# Reading a minibinder's interface with an ABC-type transport auxiliary lipoprotein

A tryptophan, displaying its broad double ring from a loop, is the most distinctive residue of this site. It belongs to the target, an ABC-type transport auxiliary lipoprotein component domain-containing protein from Enterobacterales, possibly represented here by one domain. All structures and changes in binding described here are computed, not measured.

Target sequence: MKRLLMTLLAVCLTACSSSESTKYYQLTTPQGGSSVAISTSTFGQQPKHLWVQSINVPDALASTGIAFQTSDVEYRLAEQNLWASPLDQQLQQTLVTNLSNLLPNWLVTNSTLKGDNDSLAVTVTAFQGRWDGHVLVKGYWIYQHQDDAVRRSFEQSVPLKDDGYPALVQALSQAWYQEAQQVASQISP

Starting binder: DEEELRQFSDDELREIMPMLLRRARAANAAIDRTGDGQRKDDLLAAIMSSLRLHYIAKMIIERRAAQ

Predicted starting complex, target first:
Amino acid sequence: MKRLLMTLLAVCLTACSSSESTKYYQLTTPQGGSSVAISTSTFGQQPKHLWVQSINVPDALASTGIAFQTSDVEYRLAEQNLWASPLDQQLQQTLVTNLSNLLPNWLVTNSTLKGDNDSLAVTVTAFQGRWDGHVLVKGYWIYQHQDDAVRRSFEQSVPLKDDGYPALVQALSQAWYQEAQQVASQISP
Amino acid sequence: DEEELRQFSDDELREIMPMLLRRARAANAAIDRTGDGQRKDDLLAAIMSSLRLHYIAKMIIERRAAQ
Repeated sequence: MKRLLMTLLAVCLTACSSSESTKYYQLTTPQGGSSVAISTSTFGQQPKHLWVQSINVPDALASTGIAFQTSDVEYRLAEQNLWASPLDQQLQQTLVTNLSNLLPNWLVTNSTLKGDNDSLAVTVTAFQGRWDGHVLVKGYWIYQHQDDAVRRSFEQSVPLKDDGYPALVQALSQAWYQEAQQVASQISP
Repeated sequence: DEEELRQFSDDELREIMPMLLRRARAANAAIDRTGDGQRKDDLLAAIMSSLRLHYIAKMIIERRAAQ
């Protein structure tokens, strides 16, 4: 009697603690995130250097839950669909990868190098799905070349093509890639 | 699902659209009543789906009216 009851209670507790359903997501890049373009510079040539600084994100985006905006002012953060690593790190890493591929004559890095560098400072103010069936990626960047600095705002919107968090992450990744394209076109004369 | 919505008339889409908003509102209210994180994420996915379909239905009607 007592052993059978304890066995039933243990089974119920095990069934109630299904924590194996948590899913972790990474932003993607067009090359599948597996390769960073190697600089095309040959020995004896001086490539342009771009330092992509750490991405500034607001506290609301610094949490691990993937964000969805349910109204103009209301957000929901996922509890079991999480970023696999901090979003600011993923944004920096994917931006470096995307800019490296878009600017093959540049050496794009996430750290400073000896010698002169151009620098890119990005602030992201929105990075979420929205009630209108799109994702929103919004913010601004400051590009610095020597003593000259240029500020640009960005707002990228990409429609969701399917339901669920995988499609949300794919759309966010696409919107972030569109921002990399905008940066590349505006800094490479 | 977009192909399914395209099979409906404008009048049928206009009937479906408020049903989708009601479904989204009901799911949003249910999130606050559950303590289970997976259930909350499932409800949020249902909100996302309902709002996406509502937007698609609206765009189908607008596109037909622009022809």

Each candidate makes one substitution in the parent sequence, the best binder so far, and is compared with it. The binder has 67 residues, so higher numbers belong to the target, and lower ones to the binder unless stated otherwise.

## Along the binder's third helix

What happens on changing histidine 54 to lysine?

Prediction: The candidate ranks about level with the parent sequence and is not kept. Neither side chain holds a steady contact with the target, which probably explains the indifference. Elsewhere, Ile47 settles against target Phe68, to no evident benefit.

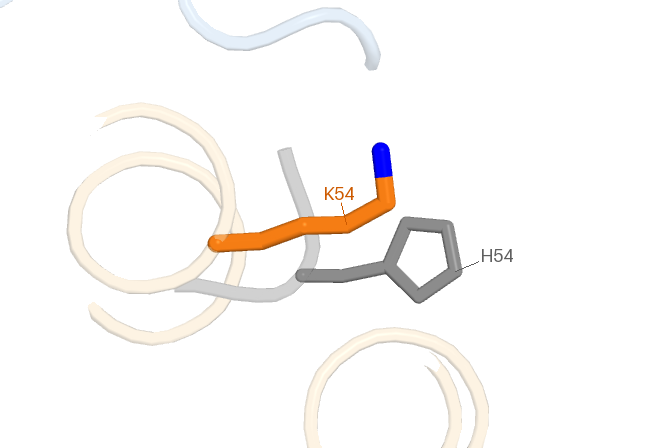
Histidine 54 to lysine, with the old side chain gray and the new one orange; target residues, blue in the close-ups, are too distant to be drawn here. Here and below, any dashes link polar atoms that lie close in one sampled model; the description keeps to bonds found in a majority of the models.

How does the binder take methionine 48 to glutamine?

Prediction: Binding is predicted to weaken sharply, and the parent sequence stays. Methionine lies against target Phe68, Gly164 and Tyr165, whereas the glutamine candidate cannot be placed reliably. The side chains are similar in length, so the likely trouble is a polar amide among aromatic rings.

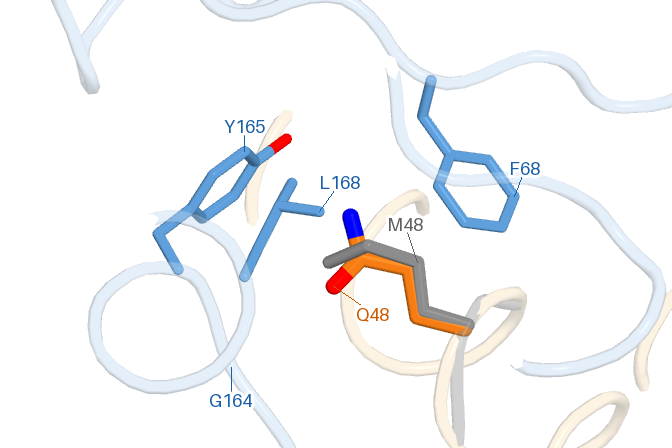
Methionine 48 to glutamine, overlaid on the parent's pose beside target Phe68, Gly164, Tyr165 and Leu168.

What about glutamine 38 to asparagine?

Prediction: Binding is expected to be essentially unchanged, so the substitution is left behind. Glutamine rests on target Gln80. The shorter asparagine does too, and also touches the target's Ser19 and hydrogen-bonds to its backbone. An added hydrogen bond need not pay, perhaps because water serves these groups equally well.

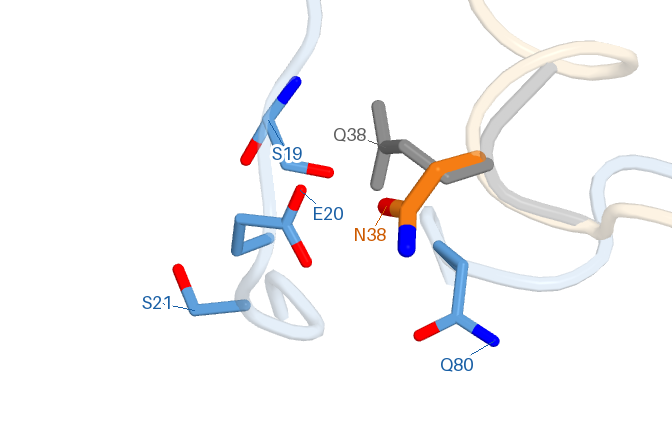
Glutamine 38 to asparagine near target Ser19, Glu20, Ser21 and Gln80, with the old binder overlaid on the new pose.

## Beside the target's Asp163 and Trp131

Where does arginine 52 to tyrosine leave the design?

Prediction: It comes out behind and is dropped. Arginine lies along target Leu160 and Asp162 and forms a salt bridge with Asp163. With tyrosine, the binder's placement is uncertain. The ring offers bulk but no positive charge, which presumably matters on this acidic loop.

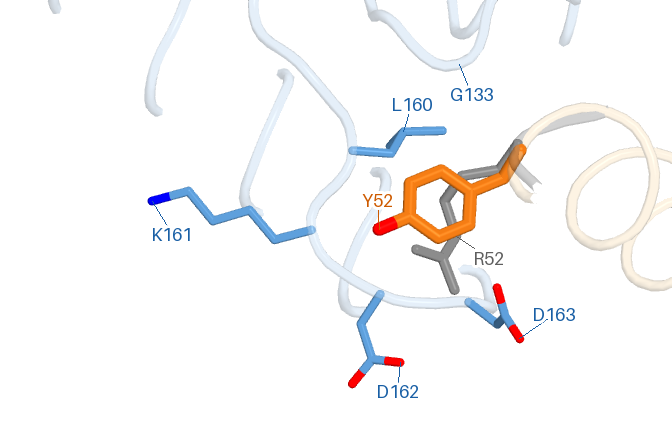
Arginine 52 to tyrosine, overlaid on the parent's pose near target Leu160, Asp162 and Asp163.

And arginine 52 to asparagine?

Prediction: This also ranks worse, and arginine stays. Again no dependable pose emerges. Asparagine can form hydrogen bonds, but it is short and neutral. With both a large and a small neutral replacement falling behind, the lost salt bridge to Asp163 is a plausible shared cause.

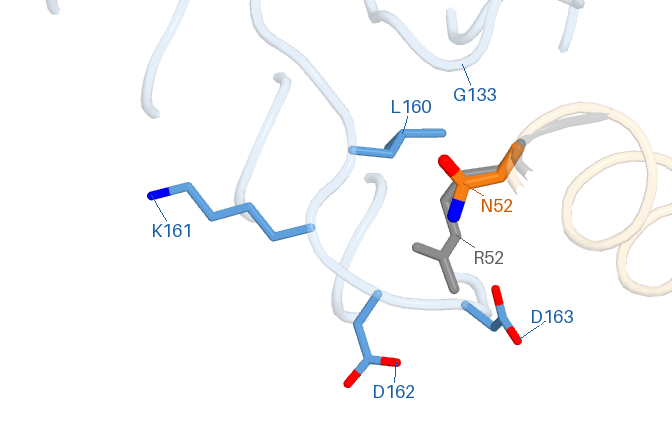
Arginine 52 to asparagine, overlaid on the parent's pose near target Leu160, Asp162 and Asp163.

What follows from leucine 51 to glutamine?

Prediction: The ranking hardly moves, and the parent sequence is retained. Leucine touches target Phe68 and Trp131. Glutamine keeps the tryptophan contact and trades the other for a hydrogen bond to the backbone of Thr70, while binder Met48 reaches Leu168. This position apparently does not require a large hydrophobic side chain.

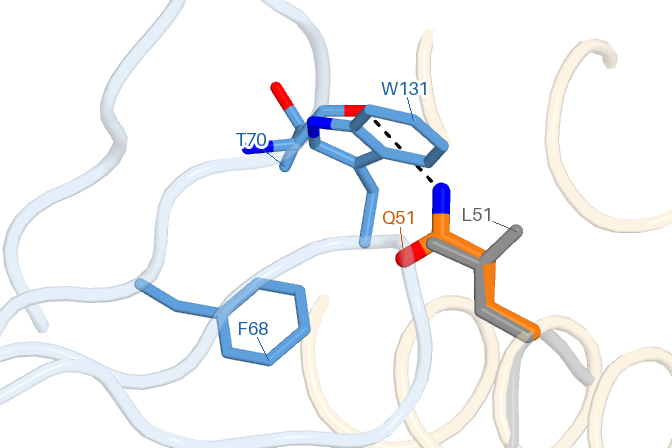
Leucine 51 to glutamine beside target Phe68, Thr70 and Trp131, with the old binder overlaid on the new pose.

## The target's stretch from Ala78 to Asn81

What is the effect of aspartate 41 to alanine?

Prediction: The substitution is expected to hurt badly and is discarded. Aspartate nestles against target Ala78, Glu79 and Gln80, hydrogen-bonding to the backbone of Glu79, Gln80 and Asn81 and to the Asn81 side chain. A carboxylate is well suited to gathering backbone NH groups. Alanine's methyl cannot do this, which may be why the model finds no convincing pose.

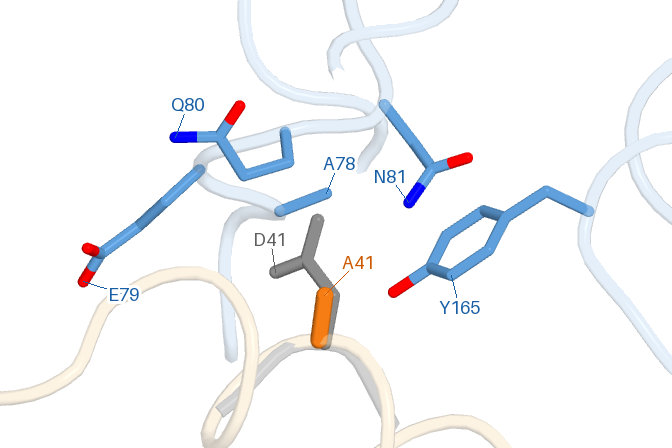
Aspartate 41 to alanine, overlaid on the parent's pose at target Ala78, Glu79, Gln80 and Asn81.

How does glycine 37 to asparagine fare?

Prediction: It comes out ahead and becomes the parent sequence. Glycine only grazes target Glu79 and Gln80, while asparagine rests against both. Binder Asp41 gains a backbone hydrogen bond with Tyr165, though Lys40 loses its salt bridge to Glu79. Filling the gap with a side chain suited to polar neighbors seems to outweigh that loss.

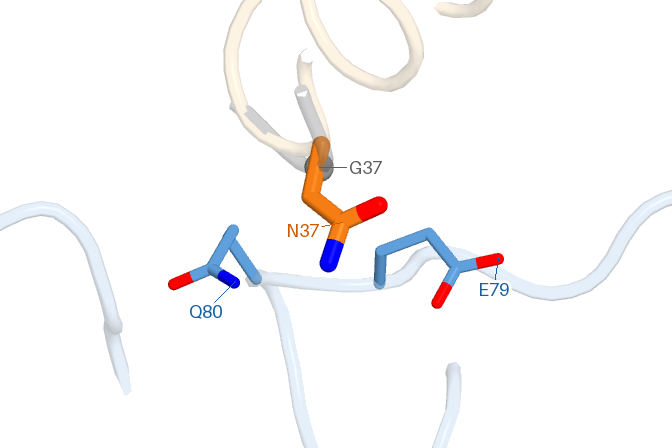
Glycine 37 to asparagine beside target Glu79 and Gln80.

## Around the target's Phe68

What does isoleucine 47 to arginine do?

Prediction: The candidate is predicted to bind much more weakly and is set aside. Isoleucine merely brushes target Phe68, yet with arginine there is no trustworthy pose. A light contact does not imply spare room: a long, charged side chain may be hard to fit beside this ring.

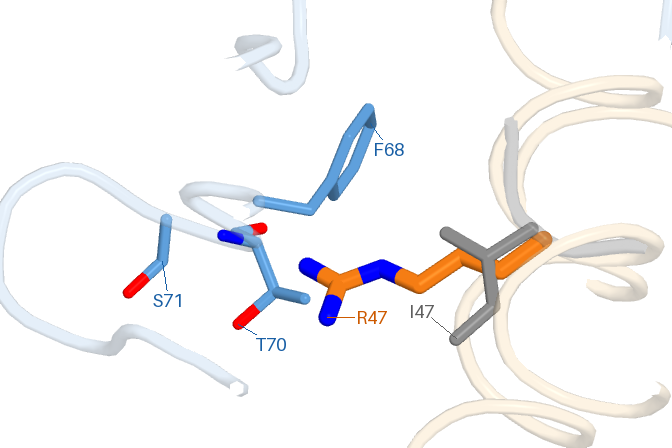
Isoleucine 47 to arginine, overlaid on the parent's pose near target Phe68, Thr70 and Ser71.

And isoleucine 47 to valine?

Prediction: This is expected to help, and valine joins Asn37 in the parent sequence. One carbon smaller, it skims both Phe68 and Thr70 of the target. Binder Asn28 now rests on Thr70, and Gln38 gains a backbone hydrogen bond with Gln80. The direct contacts explain little, but a compact hydrophobic residue may let its neighbors seat better.

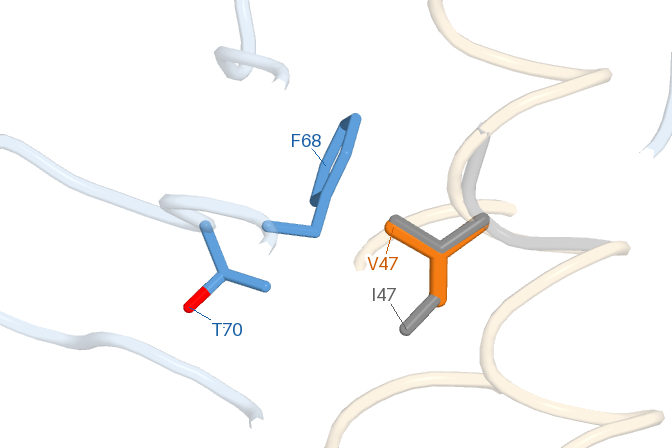
Isoleucine 47 to valine beside target Phe68 and Thr70.

What comes of leucine 44 to glutamate?

Prediction: The design ranks far worse, so leucine remains. Leucine covers target Phe68 and Arg76. With glutamate the pose shifts: the new side chain lies against Ala78 and Tyr165 and hydrogen-bonds to Asn81 and the backbone of Glu79 and Gln80, the partners Asp41 has in the parent.

Binder Lys40 regains its salt bridge and Asn37 hydrogen-bonds to Gln80, but Asn37 leaves Glu79, Asn28 loses Thr70 and Glu74, and the negative Asp32 approaches the equally negative Glu79. The new bonds seem poor compensation for the lost hydrophobic cover and displaced pose.

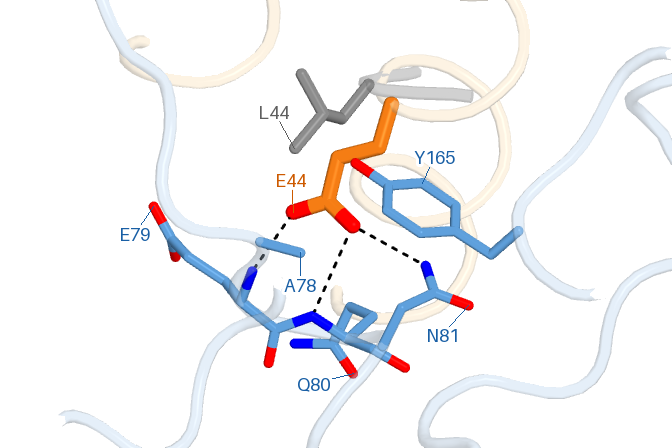
Leucine 44 to glutamate near target Ala78, Glu79, Gln80, Asn81 and Tyr165, with the old binder overlaid on the new pose.

## The target's Trp131 and His134

How does tyrosine 55 to glutamine compare?

Prediction: It is predicted to weaken binding and is not adopted. Tyrosine spans target His134 and Pro159, but glutamine reaches only the histidine. Farther off, binder Gln38 and Asp41 lose their respective hydrogen bond and packing with Gln80. A flat aromatic face probably suits the histidine and proline rings better than a narrow amide.

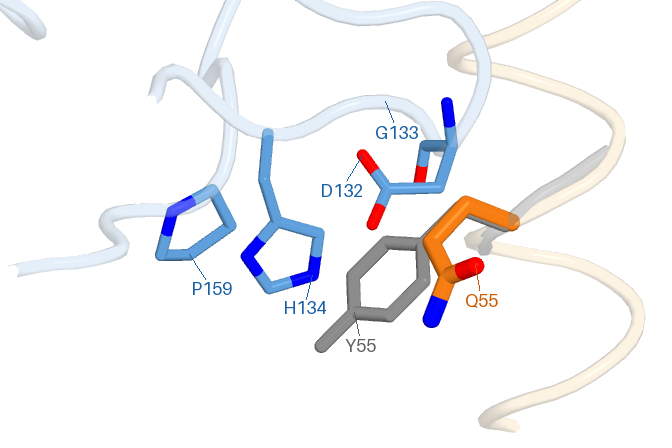
Tyrosine 55 to glutamine near target His134 and Pro159.

What happens with leucine 51 to alanine?

Prediction: The candidate comes out far ahead and takes over as the parent sequence. Alanine keeps the contact with target Trp131 and gives up Phe68, against which binder Val47 now packs properly. Glutamine, in an earlier parent, also gave up Phe68 but brought no gain. Small size is therefore the likelier advantage, perhaps letting the helix sit closer.

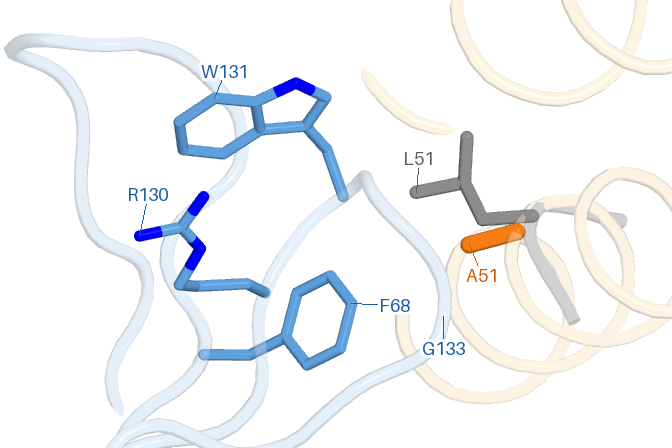
Leucine 51 to alanine near target Phe68, Arg130, Trp131 and Gly133.

## The target's Arg76 through Asn81

What does aspartate 41 to serine bring?

Prediction: The candidate falls far behind, and aspartate stays. In this parent, Asp41 holds its network with target Ala78 through Asn81 and also contacts Tyr165. Serine, like alanine, leaves the pose unresolved. A short, neutral hydroxyl apparently cannot stand in for a carboxylate accepting hydrogen bonds from several directions.

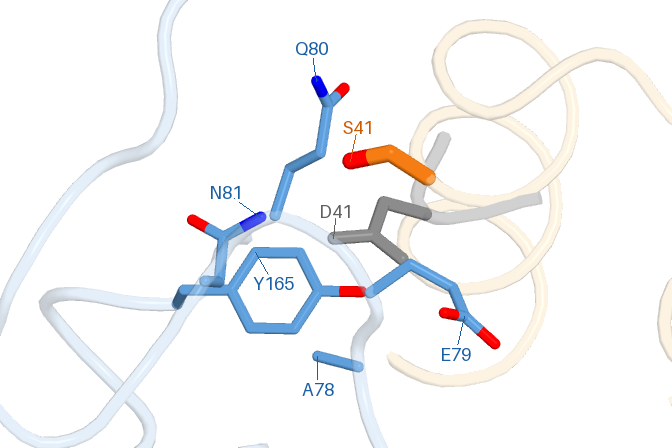
Aspartate 41 to serine, overlaid on the parent's pose at target Ala78 through Asn81 and Tyr165.

What about isoleucine 31 to valine, in the binder's second helix?

Prediction: This is expected to hurt considerably and is not carried forward. Both side chains rest on target Arg76, so the local contact does not explain the drop. Elsewhere, binder Gln38 gains packing on Gln80, but Asp41 loses its hold on Tyr165 and Leu44 leaves Phe68. Isoleucine's extra carbon may help position the neighboring helix.

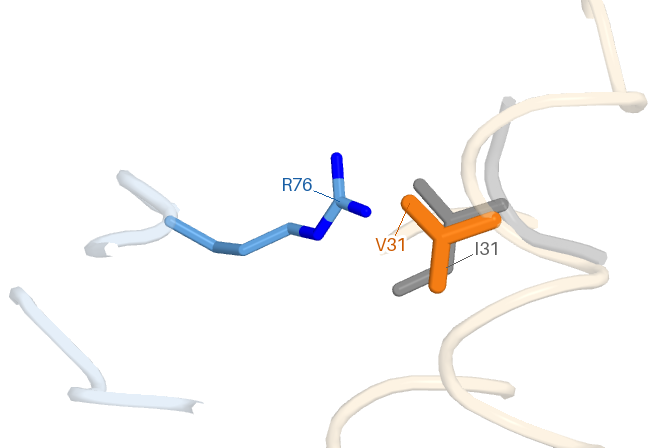
Isoleucine 31 to valine beside target Arg76.

## What the target wants

The best design carries glycine 37 to asparagine, isoleucine 47 to valine and leucine 51 to alanine. It is predicted to bind much more tightly than the starting binder, with a confidently modelled interface.

Final binder: DEEELRQFSDDELREIMPMLLRRARAANAAIDRTGDNQRKDDLLAAVMSSARLHYIAKMIIERRAAQ

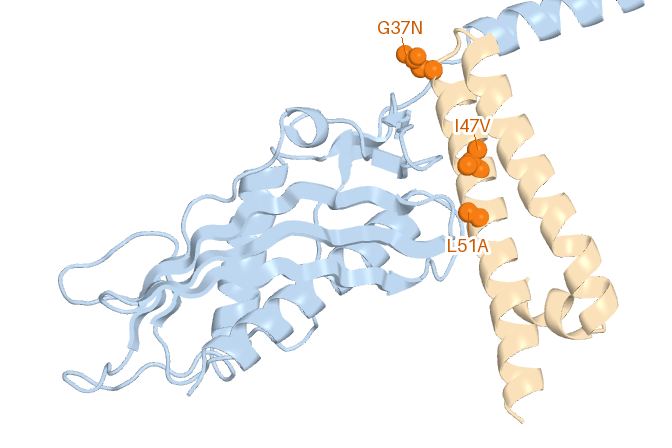
The final complex, with the target pale blue, the binder pale orange and the side chains that differ from the start as orange spheres.

The predictions favor a hydrophobic center, with binder Leu44 and Met48 over target Phe68 and the methionine extending to Tyr165 and Leu168. Beside them, compact side chains do best: valine at 47 and alanine at 51, the latter against Trp131.

Around that center, they favor aspartate at 41 for the target backbone from Glu79 to Asn81, asparagine at 37 alongside it, arginine at 52 for Asp163, and tyrosine at 55 across His134 and Pro159. Target Arg76 is met by Ile31, with Asn28 and Asp32 as polar partners whose importance is untested. Positions 38 and 54 tolerate the similar residues tried.

The predictions argue against polar or charged replacements at 44, 47 and 48, removing the charge at 41 or 52, losing the ring at 55, and shortening Ile31. Extra hydrogen bonds alone are no sign of a better design.